Engineer: The target is a GrpB family protein from Mammaliicoccus, possibly one domain of it: MEVRLSDFDKDWRNMYLEECKIIKSILEDEVISFEHFGSTSIEGMKAKPVIDMMVIVKNIEKIDLFNDEFLSKGYDLAGEWGIKGRRLIRKGGINRTHHIHIYEQSNPER

The starting design is a 77-residue minibinder: QLSKREIIKLVIELLEKLLKAKSKKEVEEKSKQFVRENSRNIIAIIRLVGQSAIFYDGEGLSKEEIRESAEILKRNL

How does it sit?

Analyst: These structures are computed, so every effect on binding is a prediction rather than a measurement. The binder's helix 2 runs past target W81, I83 and F37, with salt bridges from R40 to target E109 and from R47 to target E35. Helix 3 reaches target H101 and R96, while helix 4 lies against the target loop around M45.

Engineer: What happens with E28D+L48Q+A53S+N76D?

Analyst: This mutant is predicted to bind better and becomes the current lead. The shorter D28 settles against target W81, while Q48 gives up leucine's backbone hydrogen bond to target T40 and its packing on target I42. S53 and D76 only graze the target. Binder S52 gains hydrogen bonds to target D52 and H99 as Q51 loses its own to H99. That polar rearrangement may help, but no single substitution can take the credit.

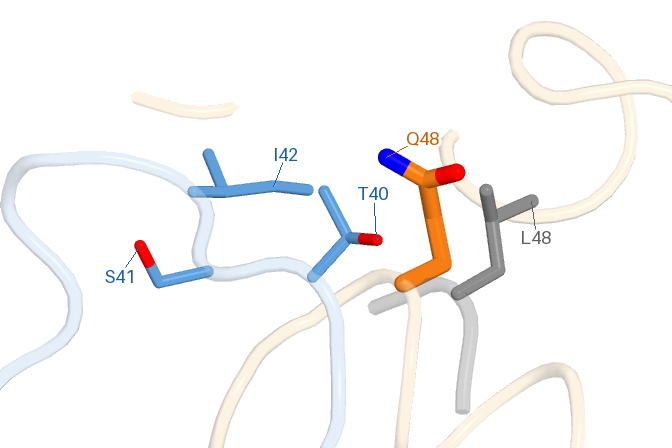
L48Q beside target T40, S41 and I42, with the old side chain gray, the new one orange and the target blue. Each close-up shows one of several predicted models, with close polar atoms joined by dashes; the discussion ignores those that don't recur across predictions.

Engineer: And S39N+V49Y+S52M+Y56R on that lead?

Analyst: Predicted binding is far worse, with no reliable placement of the binder. In the lead, Y56 lies among target W81, R86, L88, H99 and H101, and hydrogen-bonds to R86. Arginine would put positive charge beside that target arginine, and methionine cannot reproduce the hydroxyl bonds of binder S52.

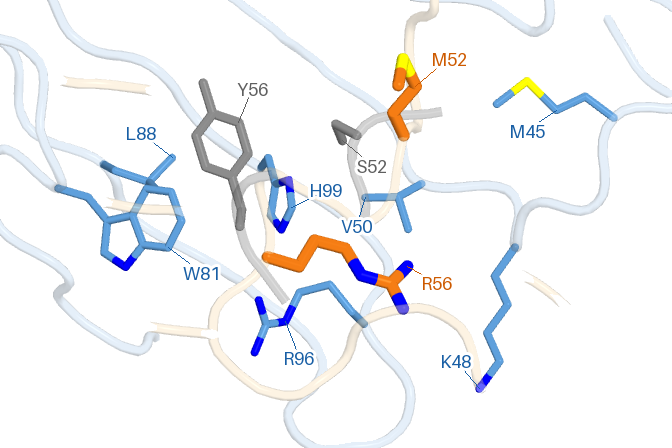
Y56R and S52M near target K48, W81, L88 and H99.

Engineer: What about R40K+Q51G+S69Q?

Analyst: It is predicted to bind worse. K40 touches target E109 without arginine's salt bridge, and Q69 lies on target I42 instead of M45. Glycine removes Q51's packing against target M45 and A47, and may loosen the binder's loop.

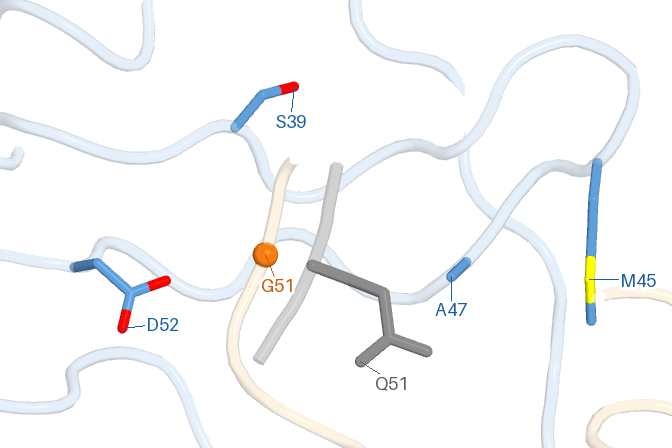
Q51G with target S39, M45, A47 and D52.

Engineer: How does S39A+R47Y+Q48R fare?

Analyst: Far worse in the prediction, and its position on the target is uncertain. Alanine lacks the hydroxyl that S39 offers target E109, and tyrosine lacks the charge that pairs R47 with target E35. Either loss could matter.

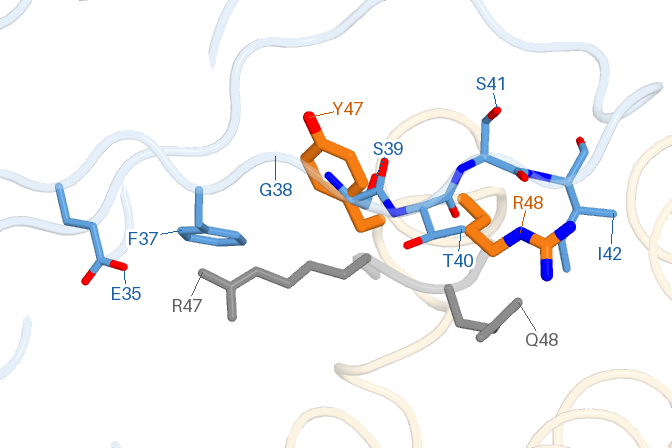
R47Y and Q48R laid onto the lead's pose, near target E35, F37 and T40.

Engineer: Suppose we take R47P+D57R+I72F+D76Q.

Analyst: That mutant is expected to bind far worse and finds no convincing pose. The lead's D57 forms salt bridges with target R90 and R96, which an arginine would probably repel. Proline also removes R47's charge and may distort helix 2.

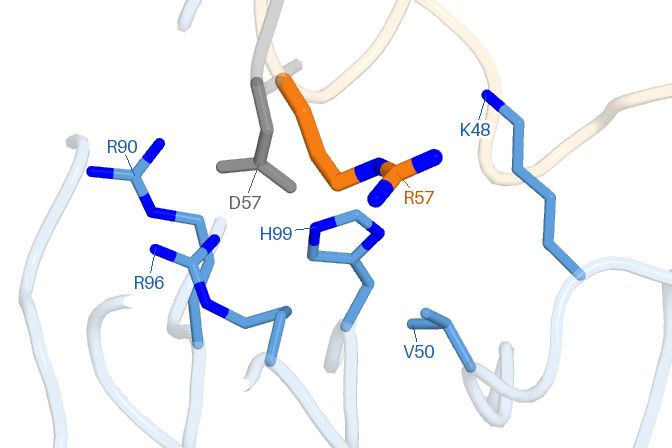
D57R near target R90, R96 and H99.

Engineer: What does R40I+I43S+Y56F do?

Analyst: The models have it binding worse. I40 touches target E109 but cannot pair with its charge. The small, polar S43 only brushes target F37 and M54, the hydrophobic patch that isoleucine covers. F56 keeps most of the ring's packing but loses the hydrogen bond to target R86.

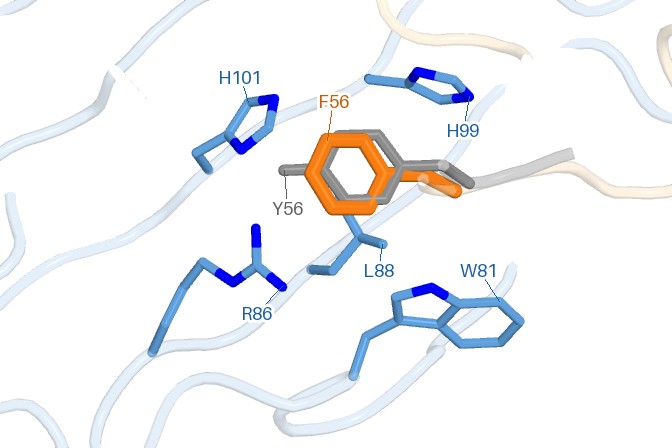
Y56F among target W81, R86, L88, H99 and H101.

Engineer: And V35A+I43L+E65Q?

Analyst: This one is predicted to bind worse. A35 still meets target I83 but no longer reaches W81, and binder F55 loses its backbone hydrogen bond to that tryptophan. Q65 drops a faint contact with target K46. L43 keeps target F37 and M54 and adds Y103 and R110, so the cost may lie around W81.

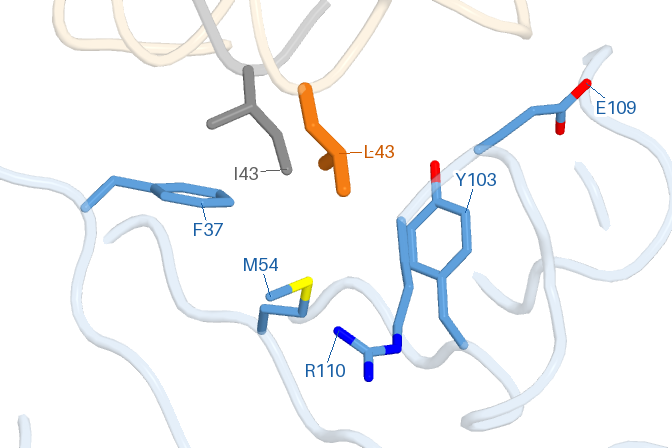
I43L with target F37, M54, Y103 and R110.

Engineer: What comes of I8V+I43V+D57N?

Analyst: Worse binding, by the prediction. V43 stays on target F37 and M54, but V8 hardly reaches target I42. Neutral N57 loses the salt bridges to target R90 and R96, suggesting that aspartate's shape is not enough without its charge.

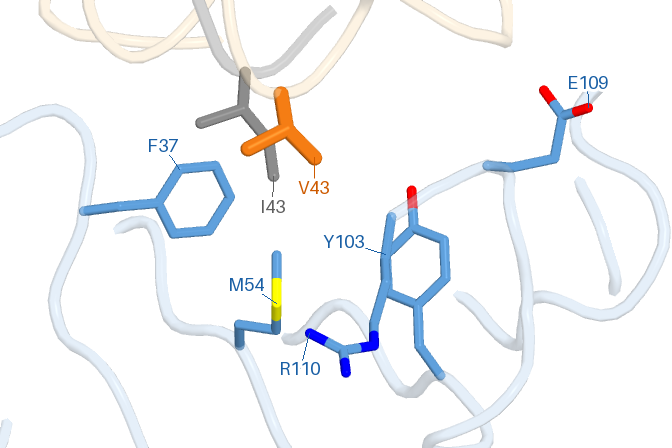
I43V with target F37, M54 and R110.

Engineer: How about V49P+Y56F+D57S?

Analyst: It is predicted to bind far worse, with no dependable pose. The hydroxyl facing target R86 and the charge facing target R90 and R96 disappear together. V49 has only light contacts, but proline there could disrupt helix 2.

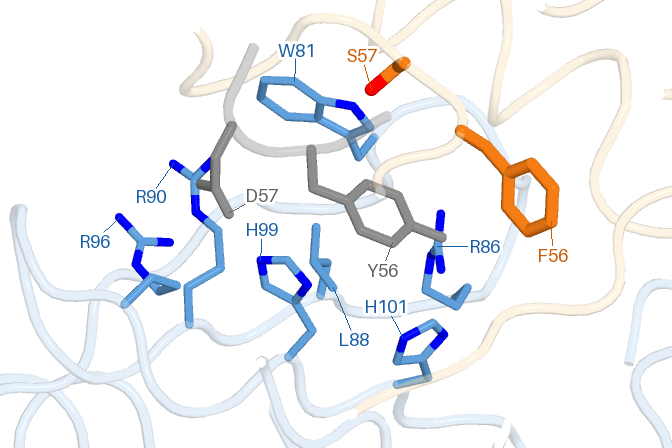
Y56F and D57S laid onto the lead's pose, near target R86, R90 and R96.

Engineer: And R36Y+Y56P+S69W?

Analyst: The expected binding is far worse, and the binder cannot be placed with confidence. Proline removes Y56's broad aromatic contact and may bend helix 3. The new rings might also crowd target G82 and M45, where R36 and S69 rest.

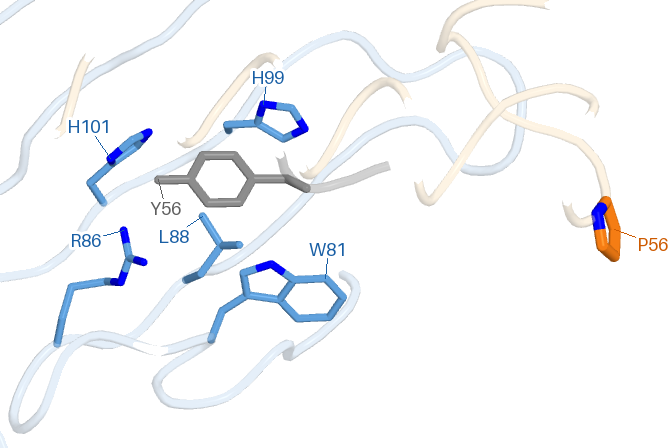
Y56P laid onto the lead's pose, among target W81, L88 and H101.

Engineer: Where does K32Y+R40H+I43V land?

Analyst: It is modelled to bind worse. Y32 keeps target W81 and adds G82, H40 trades the salt bridge with target E109 for hydrogen bonds, and V43 retains target F37 and M54. Binder I8 slips off target I42, but the contacts offer no clear cause.

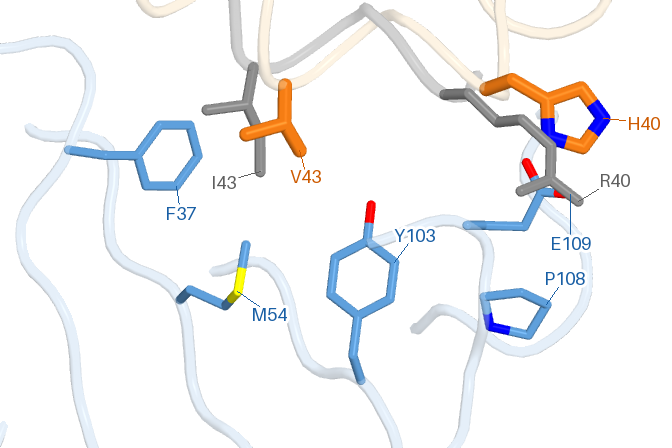
I43V and R40H with target F37, M54 and E109.

Engineer: What about R40L+L61W+S69V?

Analyst: Far worse binding is predicted. L40 sets a hydrocarbon against the charged target E109, and V69 loses serine's contact with target M45. W61 packs on target K48, where leucine only skims K46. These changes only partly explain so large a drop.

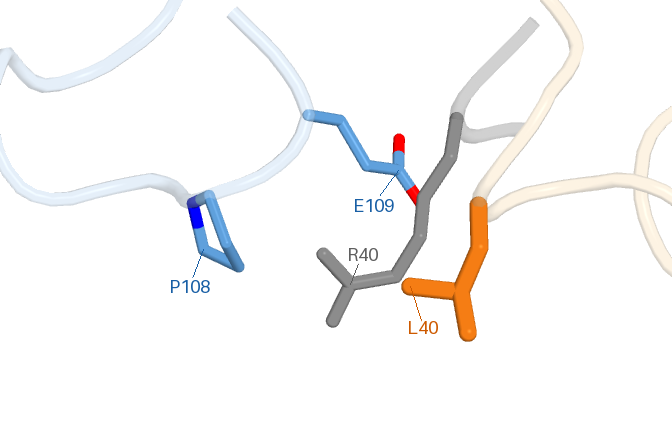
R40L beside target P108 and E109.

Engineer: And V35F+R47Y+V49I+F55I?

Analyst: The mutant is predicted to bind far worse, and no trustworthy pose emerges. Tyrosine cannot replace R47's salt bridge to target E35. Binder V35 and F55 both contact target W81, so enlarging one and reshaping the other may spoil that fit.

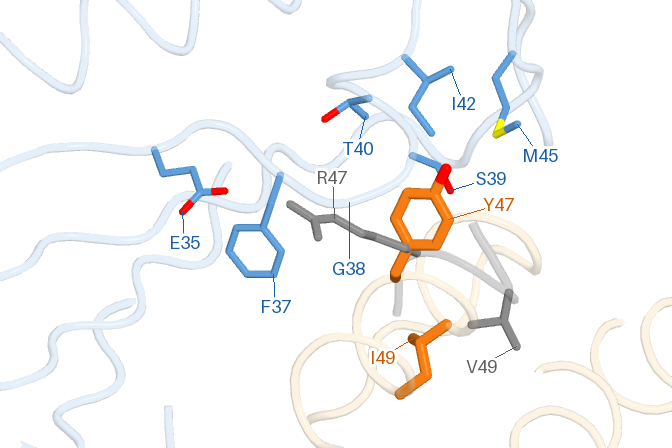
R47Y and V49I near target E35, F37, I42 and M45.

Engineer: How does R40H+R47G+D57S+D76I compare?

Analyst: Its computed binding is worse. The salt bridges to target E109, E35, R90 and R96 all go, although S57 makes a backbone hydrogen bond with R96. I76 gains packing on target I42, apparently too little to compensate.

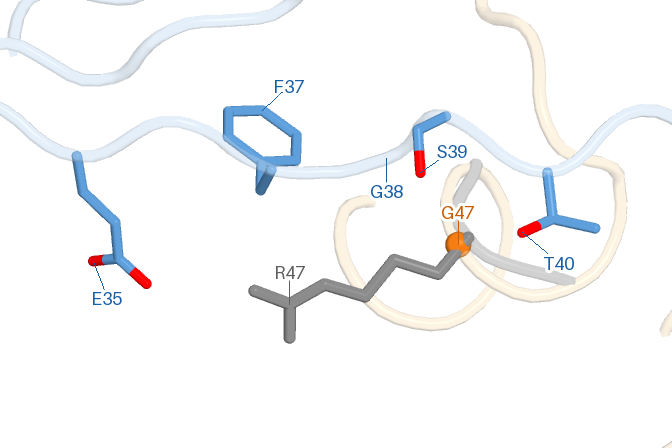
R47G with target E35, F37, G38 and T40.

Engineer: What happens with S31N+I43V+Y56F?

Analyst: It is expected to bind far worse, with its placement unresolved. F56 cannot hydrogen-bond to target R86, V43 offers less hydrophobic surface, and N31 adds bulk near target W81. Other mutants hold a pose with V43 or F56, so N31 or the combination may be responsible.

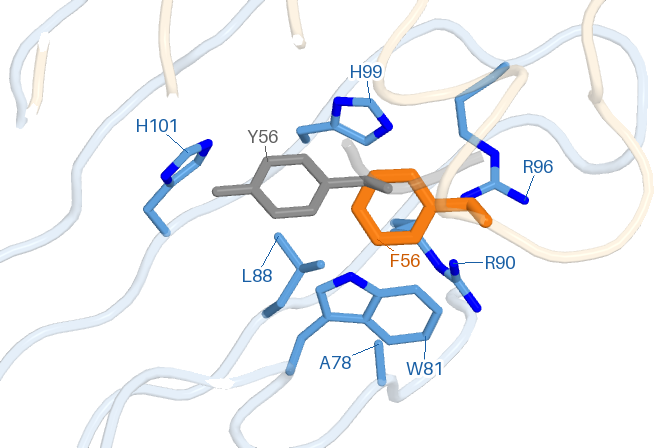
Y56F laid onto the lead's pose, near target W81, L88, H99 and H101.

Engineer: And K25E+R40K+S69Q?

Analyst: This mutant is predicted to bind better and takes over as the current lead. K40 rests on target E109 without the salt bridge, Q69 keeps the contact with target M45, and position 25 makes no lasting contact either way, so the contacts do not explain the gain. R40K+S69Q also appears in the mutant with Q51G, which suggests that the glycine hurts, E25 helps indirectly, or both.

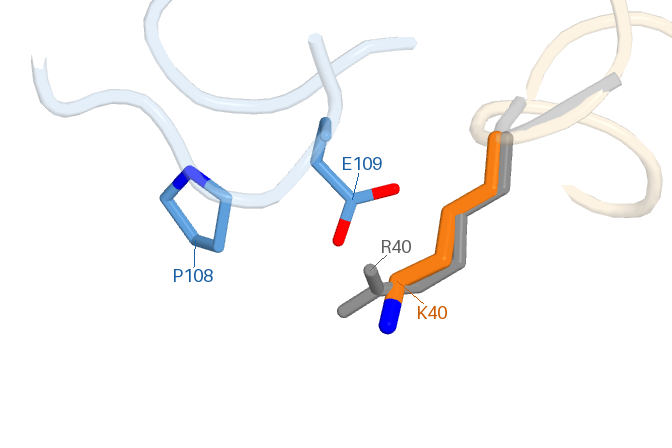
R40K beside target P108 and E109.

Engineer: From that lead, what does K40R+R47K+I72T do?

Analyst: The prediction is far worse binding, in a shifted pose. R40 now pairs with target E35 instead of touching E109, while K47 loses both E35 and F37. The smaller, more polar T72 leaves target G44 and M45, and binder V35 and I43 lose target W81 and M54, respectively.

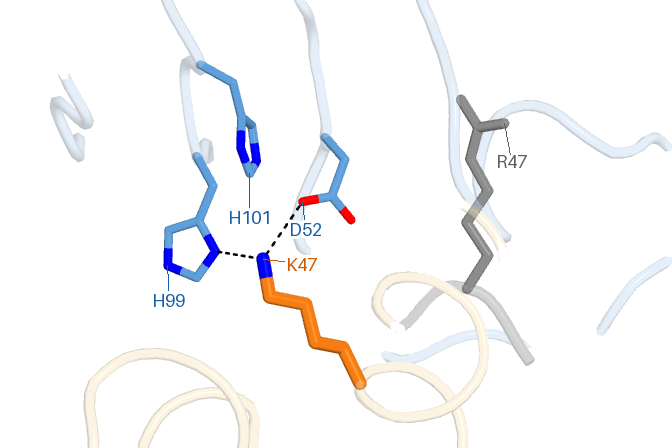
R47K with the lead laid onto the mutant's pose, near target D52, H99 and H101.

Engineer: What about I54V+Q69S+L73I?

Analyst: It is predicted to bind far worse, without a credible pose. In the lead, Q69 and L73 lie on target M45, L73 also meets target I42, and I54 grazes M45. Shortening or rebranching these side chains may disturb that packing, though serine at 69 works in the earlier lead.

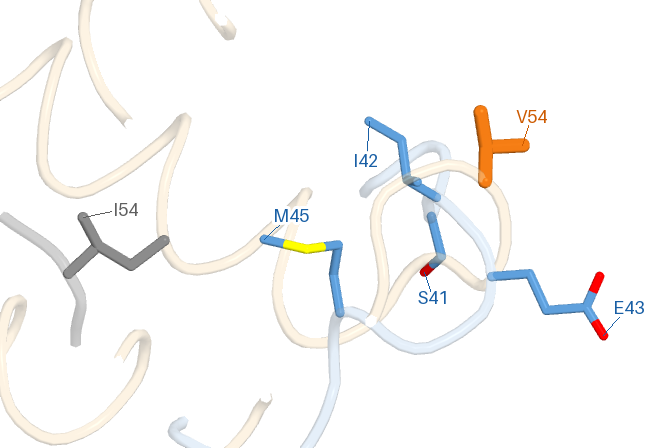
I54V laid onto the lead's pose, near target I42 and M45.

Engineer: And A44E+R47K+S53A?

Analyst: Modelled binding is far worse, even though K47 keeps the salt bridge to target E35 and the packing on F37. E44 makes no lasting contact, and A53 loses serine's light touch on target V50 and H99. Elsewhere, binder I8, K40 and F55 lose target I42, E109 and W81, respectively. The cause is unclear, but preserving the charge at 47 does not suffice here.

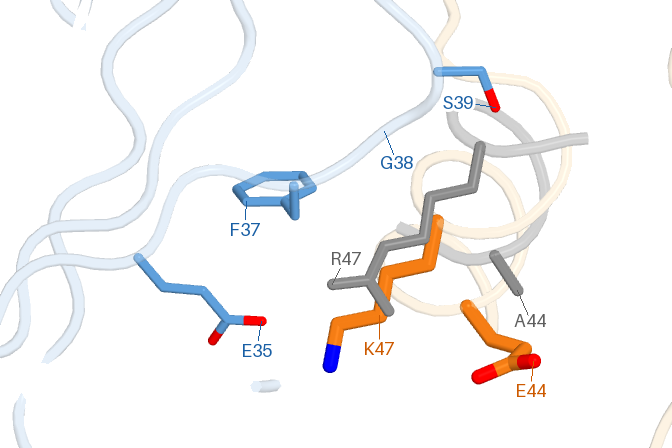
R47K and A44E near target E35, F37, G38 and S39.

Engineer: Which design is best overall?

Analyst: The current lead, carrying K25E+E28D+R40K+L48Q+A53S+S69Q+N76D, is predicted to bind far better than the start, with a confidently modelled interface: QLSKREIIKLVIELLEKLLKAKSKEEVDEKSKQFVRENSKNIIAIIRQVGQSSIFYDGEGLSKEEIREQAEILKRDL

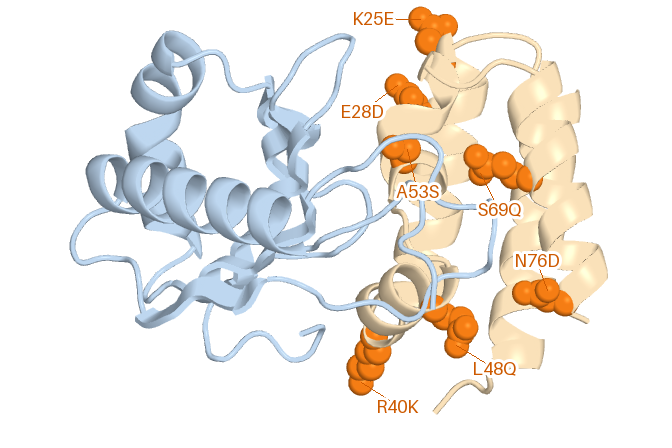
The final complex, with the target pale blue, the binder pale orange and side chains that differ from the start as orange spheres.

Engineer: So what does this target want from a binder?

Analyst: The substitutions come in groups, so preferences at single positions are inferences. On helix 3, the predictions favor tyrosine at 56, with its ring among target W81, L88, H99 and H101 and its hydroxyl available to R86. They favor aspartate at 57 against target R90 and R96, and a small hydrogen-bonding serine at 52 for target D52 and H99.

On helix 2, they favor arginine at 47 for target E35, isoleucine at 43 on target F37 and M54, valine at 35 on target W81 and I83, and serine at 39 for target E109. Lysine can serve at 40, where a salt bridge appears dispensable. The target loop from I42 to M45 suits hydrophobic I8, I72 and L73, with Q51 and Q69 alongside.

The predictions argue against helical prolines, glycine at 51, hydrophobic residues facing target E109, and removing or reversing the charge at 57. Even conservative swaps such as R47K and Y56F appear only in mutants predicted to bind worse.